Researcher: The target is a type II toxin-antitoxin system RelE/ParE family toxin from Bacteroidota: MDDLIEVKWTERSLSNAQDIKEYIRVKFTKKEVRKFENLLKQFETTVSNFPTLYPESENQKPLRRAVIHKHTTVYYIFKENAVTVIAMKDNRKLKPKG

The starting nanobody, numbered sequentially along its chain, is: QVQLQESGGGLVQPGGSLRLSCAASGFTSRIRTMYWVRQAPGEGREWVSVIQWRSGTTYYADSVKGRFTIARDNVKNTLYLLMDSLKSDDTAVYYCAAARHLALETDNFEHWGQGTQVTVSS

Predicted structure:
Amino acid sequence: MDDLIEVKWTERSLSNAQDIKEYIRVKFTKKEVRKFENLLKQFETTVSNFPTLYPESENQKPLRRAVIHKHTTVYYIFKENAVTVIAMKDNRKLKPKG
Amino acid sequence: QVQLQESGGGLVQPGGSLRLSCAASGFTSRIRTMYWVRQAPGEGREWVSVIQWRSGTTYYADSVKGRFTIARDNVKNTLYLLMDSLKSDDTAVYYCAAARHLALETDNFEHWGQGTQVTVSS
């Protein structure tokens, strides 16, 4: 009945997602925050149905790399019938503060 | 339909402790993430803590880190918040909330309890 693949987040990846959301909230608008939230929901839905859709990194197997938006990349593994999100990165957030 | 029921709120002195409970019922099998959220008078909703239901991975807002503990009982489908070292600015209505996906904004939480009042006052 509920055969969707479980999507787990590590403490690191939860922290990454929260930090990206706060960066967007401070630098942009609430509308852009809602878009980010929708991308996360879409990512979870996609990998819960198709956990191997995104390719493994050649040098970091079994790590998979999902570019969910032009600036936002999610790193996860699929093992033991579960997706575990390891880290998340947003290239805009990497700029020096100032 | 998912139903959430909080309990355990009350009046406590600064430095005191409380344990909140949230009983979950209904079609809970798709719930992946549960939250404690608080709303102080005249303020917006602020999430306090999150737990991933099946894995047990937890995360806390900086304002409560080290003082509050989120926990779950999978057999009773009950979420807990143990609050220690309470301060006057912890005074708020505390809500239990749930979602089928990780959500980071309270506007995206899918199921809500009715709330329980916590008042920290000398």

Modeller: All structures and binding outcomes here are computed predictions, and none comes from an experiment.

Researcher: The first step changes the binder's A to Y at position 103, in CDR3, where alanine only grazes the target's E37. What happens?

Modeller: The change is predicted to be strongly beneficial, so this design becomes the template on which further changes are made. Tyrosine brushes the target's E37 and K41. Its ring may cover more surface, but such light contacts hardly explain so large a gain.

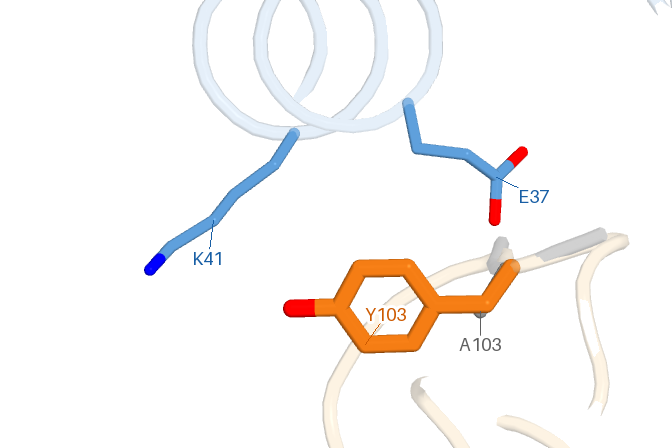
A to Y at position 103 is shown by target E37 and K41, with the old side chain gray, the new one orange and target residues blue. Dashes in these pictures mark polar contacts in a single prediction; some don't hold up in repeat predictions, and the text doesn't count them.

Researcher: What about Q to L at position 52, in CDR2? The glutamine rests against the target's K8 and W9 and hydrogen-bonds to the W9 backbone.

Modeller: That scores below the template and is dropped. Leucine keeps both neighbours but cannot make the hydrogen bond, which suggests that this target strand needs a polar partner.

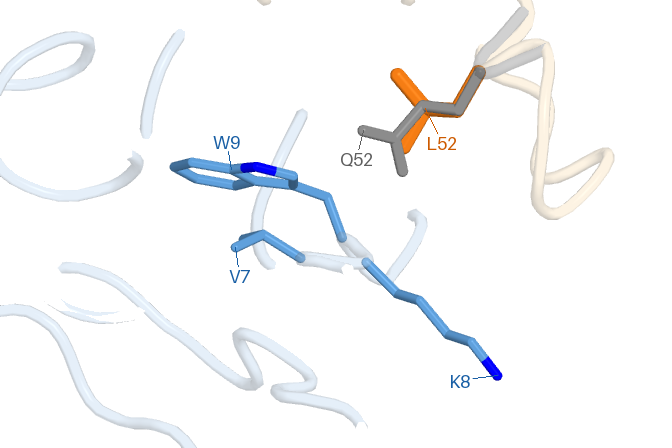
Q to L at position 52 is shown with target V7, K8 and W9.

Researcher: Also in CDR2, threonine lightly touches the target's W9. How does T to D at position 57 fare?

Modeller: It is predicted to be strongly deleterious, so threonine stays. Aspartate makes the same faint contact, leaving the loss unexplained. One possibility is the cost of partly shielding a charge from water.

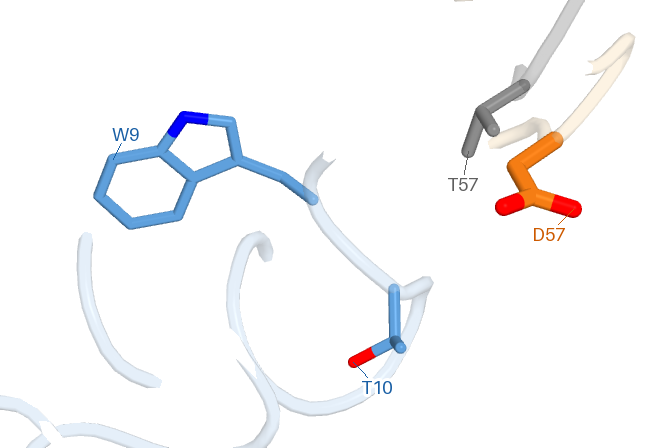
T to D at position 57 is shown with target W9 and T10.

Researcher: Next is R to V at position 30, in CDR1, where arginine just reaches the target's M1.

Modeller: The predicted effect is neutral, and the template is unchanged. Valine has no lasting contact with the target, so the arginine's light touch probably contributes little.

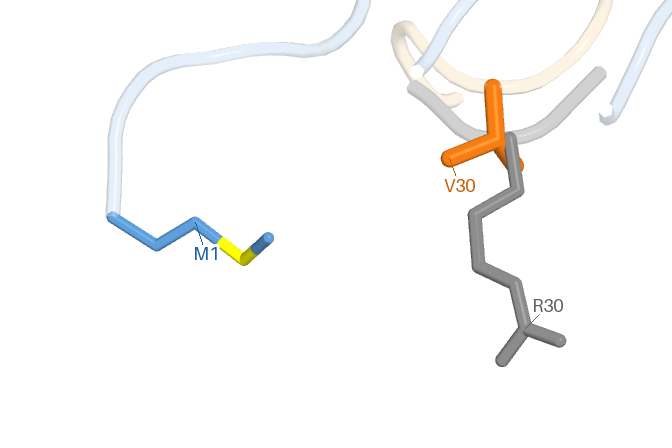
R to V at position 30 is shown with target M1.

Researcher: This step pairs S to R at position 55 with L to I at position 104. The CDR2 serine lies against target K8, and its backbone hydrogen-bonds to target E6. The CDR3 leucine sits on the target's helical A17, Q18 and K21, with backbone hydrogen bonds to K21 and E37.

Modeller: Together they score far below the template, and neither is kept. No reliable bound arrangement emerges. Arginine might repel target K8, or isoleucine's branch near the backbone might fit the helix poorly, but the effects cannot be separated.

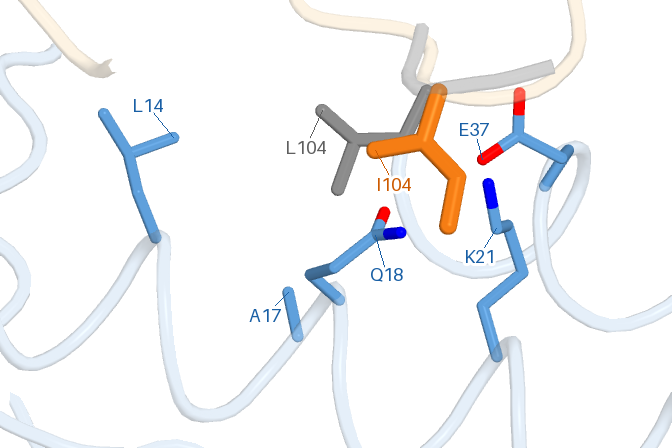
L to I at position 104 is overlaid on the earlier design's pose, with target L14, A17, Q18, K21 and E37.

Researcher: What of L to F at position 102 with N to D at position 108, both in CDR3? The leucine nestles against target W9 and L14, with a backbone hydrogen bond to target E44. The asparagine hydrogen-bonds to target E37.

Modeller: This pair is predicted to be highly deleterious and is discarded. The binder can no longer be placed with confidence. Phenylalanine may crowd the hydrophobic patch, and aspartate may repel target E37. Either or both could be responsible.

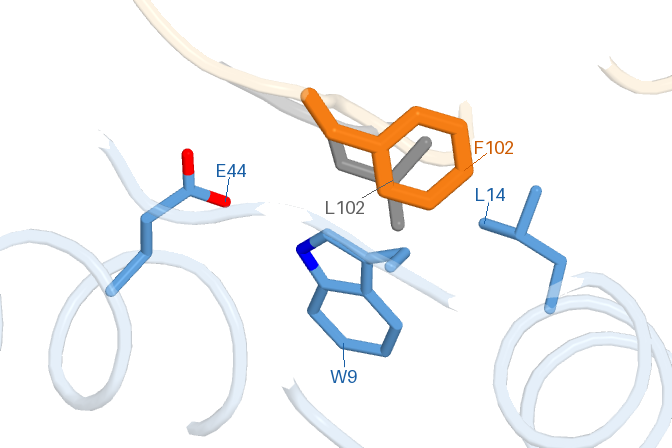
L to F at position 102 is shown with target W9, L14 and E44.

Researcher: And S to F at position 55 alone, replacing the serine that meets target E6 and K8?

Modeller: It comes out neutral in the prediction, so serine remains. Phenylalanine lies along the target's E6, V7 and K8, but the backbone hydrogen bond is gone. The added packing may roughly repay that loss.

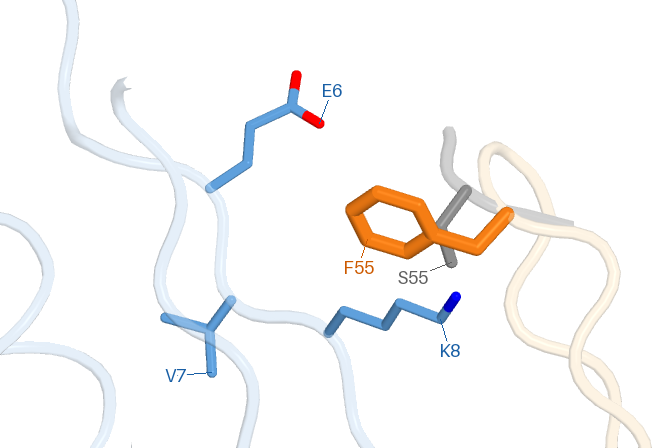
S to F at position 55 is shown with target E6, V7 and K8.

Researcher: Back at the glutamine that touches target K8 and bonds to the target's W9 backbone, what does Q to K at position 52 do?

Modeller: It scores far below the template, which stands. Lysine only skims target E6 and V7, and the surrounding interface shifts. Binder W47 meets target L14, and binder R54 and S55 gain hydrogen bonds, but binder S55, Y59 and L102 lose their packing against target K8, S15 and L14 respectively. Both replacements at position 52 lose the bond to the target's W9 backbone, so it is probably an anchor.

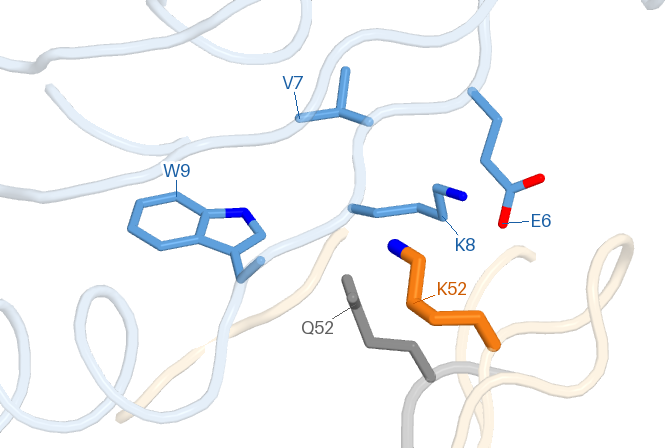
Q to K at position 52 is shown with target E6, V7, K8 and W9.

Researcher: Now take L to Q at position 104, where leucine covers target A17, Q18 and K21.

Modeller: The prediction is strongly deleterious, and leucine is retained. There is no dependable model of the complex. Polar glutamine is probably a poor match for a surface formed by alanine and the carbon stretches of longer side chains.

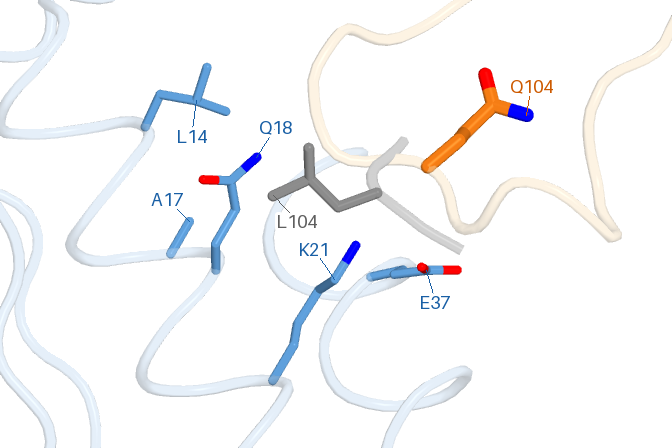
L to Q at position 104 is shown with target L14, A17, Q18, K21 and E37.

Researcher: How about E to Q at position 105? This CDR3 glutamate contacts target K21, V33 and E37, with a backbone hydrogen bond to E37. It forms salt bridges with target K21 and R25, but also sits near the target's negative E22.

Modeller: The variant scores far below the template and is set aside. Its position on the target is uncertain. Glutamine has nearly the same shape without the charge, so the salt bridges likely outweigh any repulsion.

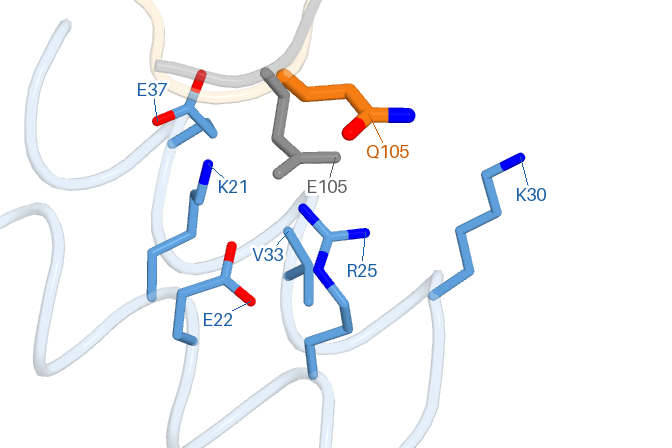
E to Q at position 105 is overlaid on the earlier design's pose, with target K21, E22, R25, K30, V33 and E37.

Researcher: Another CDR3 step combines Y to S at position 103 and D to E at position 107. The tyrosine brushes target E37 and K41, while the aspartate has no consistent partner on the target.

Modeller: The combination is predicted to be beneficial, and both changes enter the template. Serine hydrogen-bonds to target E37, and glutamate forms a salt bridge with target R34, plausibly through its longer reach. Binder R32 also gains a salt bridge with target E44, while hydrogen bonds from binder H101 to target E44 and from the binder's E105 backbone to target E37 disappear. Neither change can be credited alone.

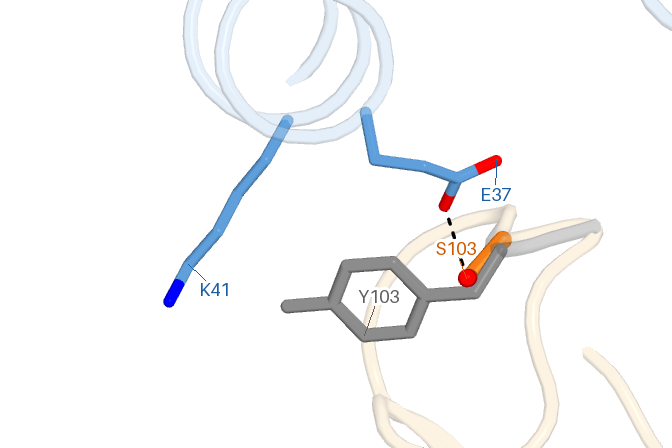
Y to S at position 103 is shown with target E37 and K41.

Researcher: What follows from H to K at position 101, where the CDR3 histidine leans on target K41?

Modeller: A large deleterious effect is predicted, so histidine stays. No trustworthy pose results, but a positive charge beside the target's lysine may well be repelled.

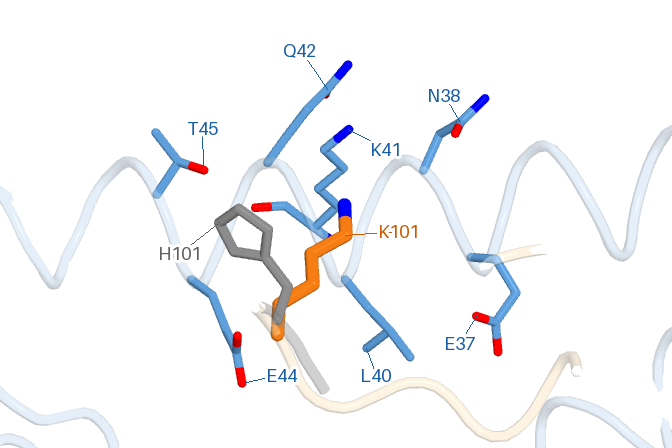
H to K at position 101 is overlaid on the earlier design's pose, with target residues including K41, E44 and T45.

Researcher: Then comes L to Y at position 102, replacing the leucine against target W9 and L14.

Modeller: That scores far below the template and is not kept. The model settles on no clear binding mode. Tyrosine may be too bulky or polar for this patch. Crowding would also fit the phenylalanine result, although that variant carries a second change.

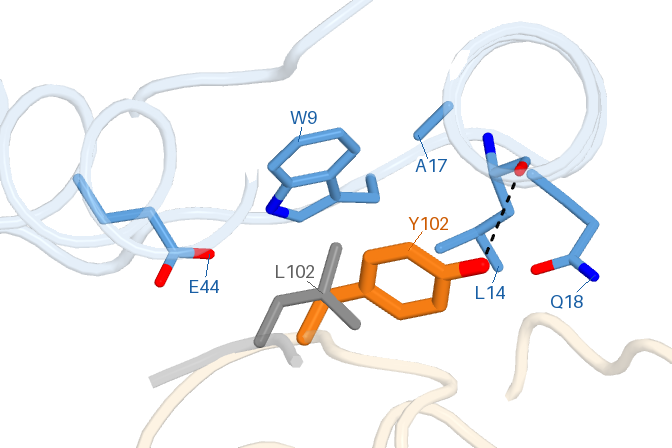
L to Y at position 102 is shown with target W9, L14, A17, Q18 and E44.

Researcher: And S to N at position 103, where serine hydrogen-bonds to target E37?

Modeller: It is predicted to be strongly deleterious, and serine remains. The complex is too uncertain for contacts to explain why. Size alone is an unlikely cause, since the larger tyrosine is accommodated in the earlier template.

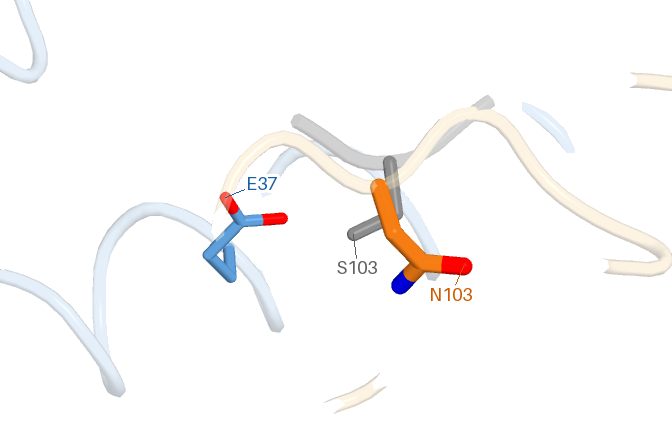
S to N at position 103 is shown with target E37.

Researcher: In CDR2, arginine lies against target E6 and forms a salt bridge with it. What does R to P at position 54 give?

Modeller: A design that scores below the template, so arginine is kept. Proline still touches target E6, without the salt bridge. Binder Q52 leaves target K8, and target E44 trades binder R32 for H101. The lost charge or proline's constraint on the loop could account for the decline.

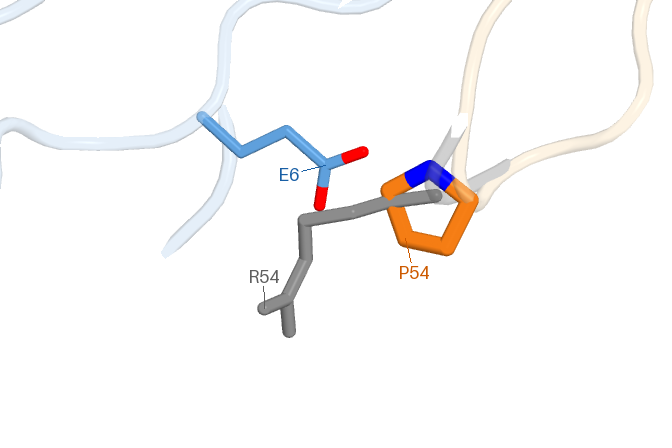
R to P at position 54 is shown with target E6.

Researcher: What about T to I at position 57? In this template, threonine rests on target T10.

Modeller: This scores above the template and replaces it. Isoleucine settles against target K8. Binder Q52 loses contact with that lysine, binder R54 loses its salt bridge to target E6, and target E44 again switches from binder R32 to H101. A nonpolar side chain probably suits the lysine's carbon chain, which would also fit aspartate's poor showing here.

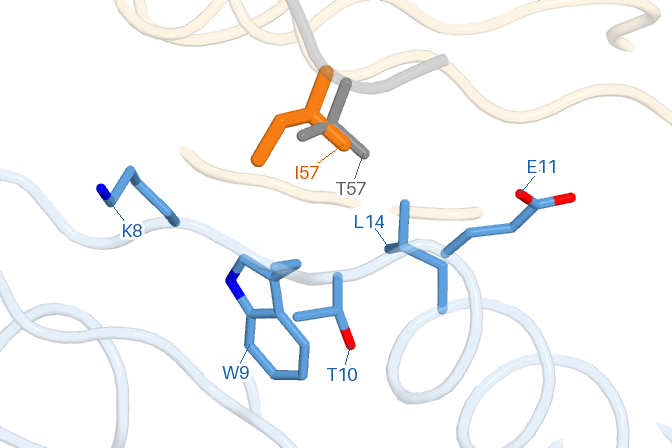
T to I at position 57 is shown with target K8, W9, T10, E11 and L14.

Researcher: Consider R to W at position 30 with S to Q at position 55. The arginine now grazes target L4, and the serine still touches target K8 and bonds through its backbone to target E6.

Modeller: The pair is predicted to be highly deleterious, and the template stands. Tryptophan finds no stable contact. Glutamine keeps target K8 and replaces the backbone bond to E6 with a side-chain one. Binder W47, in the framework, meets target Q18, and binder R54 exchanges packing against target E6 for a salt bridge. These shifts do not explain the large drop or show which change causes it.

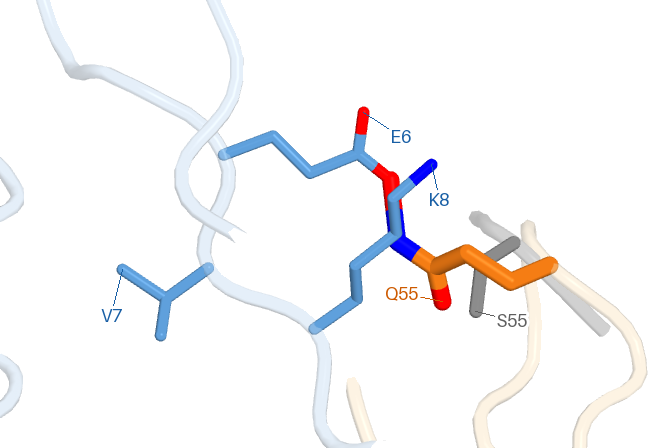
S to Q at position 55 is shown with target E6, V7 and K8.

Researcher: Which design is best overall?

Modeller: The current template, which scores far above the start and has a confidently predicted interface. Its net changes are T to I at position 57, A to S at position 103 and D to E at position 107: QVQLQESGGGLVQPGGSLRLSCAASGFTSRIRTMYWVRQAPGEGREWVSVIQWRSGITYYADSVKGRFTIARDNVKNTLYLLMDSLKSDDTAVYYCAAARHLSLETENFEHWGQGTQVTVSS

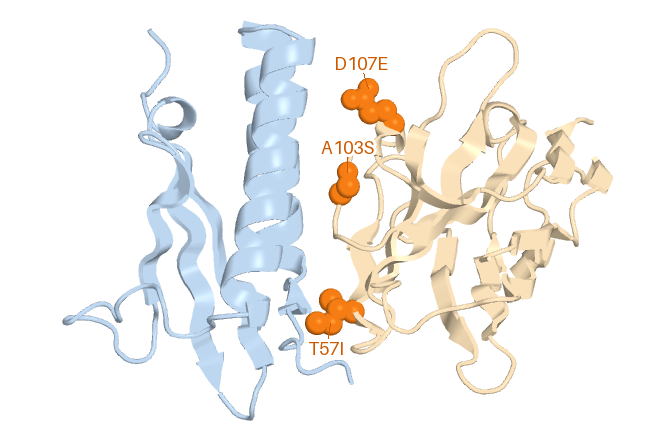
The final complex is shown with the target pale blue, the binder pale orange and side chains that differ from the start as orange spheres.

Researcher: What does this target want from a binder?

Modeller: Against the target's helices, the predictions favor a CDR3 with leucines at 102 and 104 and a negative charge at 105, facing target K21 and R25. They also favor histidine at 101 and, as a pair, serine at 103 and glutamate at 107, reaching target E37 and R34. Binder N108 bonds to target E37 too, though it is never changed alone.

Along the target's strand, they favor a CDR2 with glutamine at 52 for the bond to the target's W9 backbone, arginine over proline at 54, and nonpolar isoleucine at 57. Binder positions 30 and 55 each tolerate a single change without gain.

The predictions disfavor lysine at 52 or 101, leucine at 52, aspartate at 57, tyrosine and possibly other aromatics at 102, asparagine at 103, and glutamine at 104 or 105.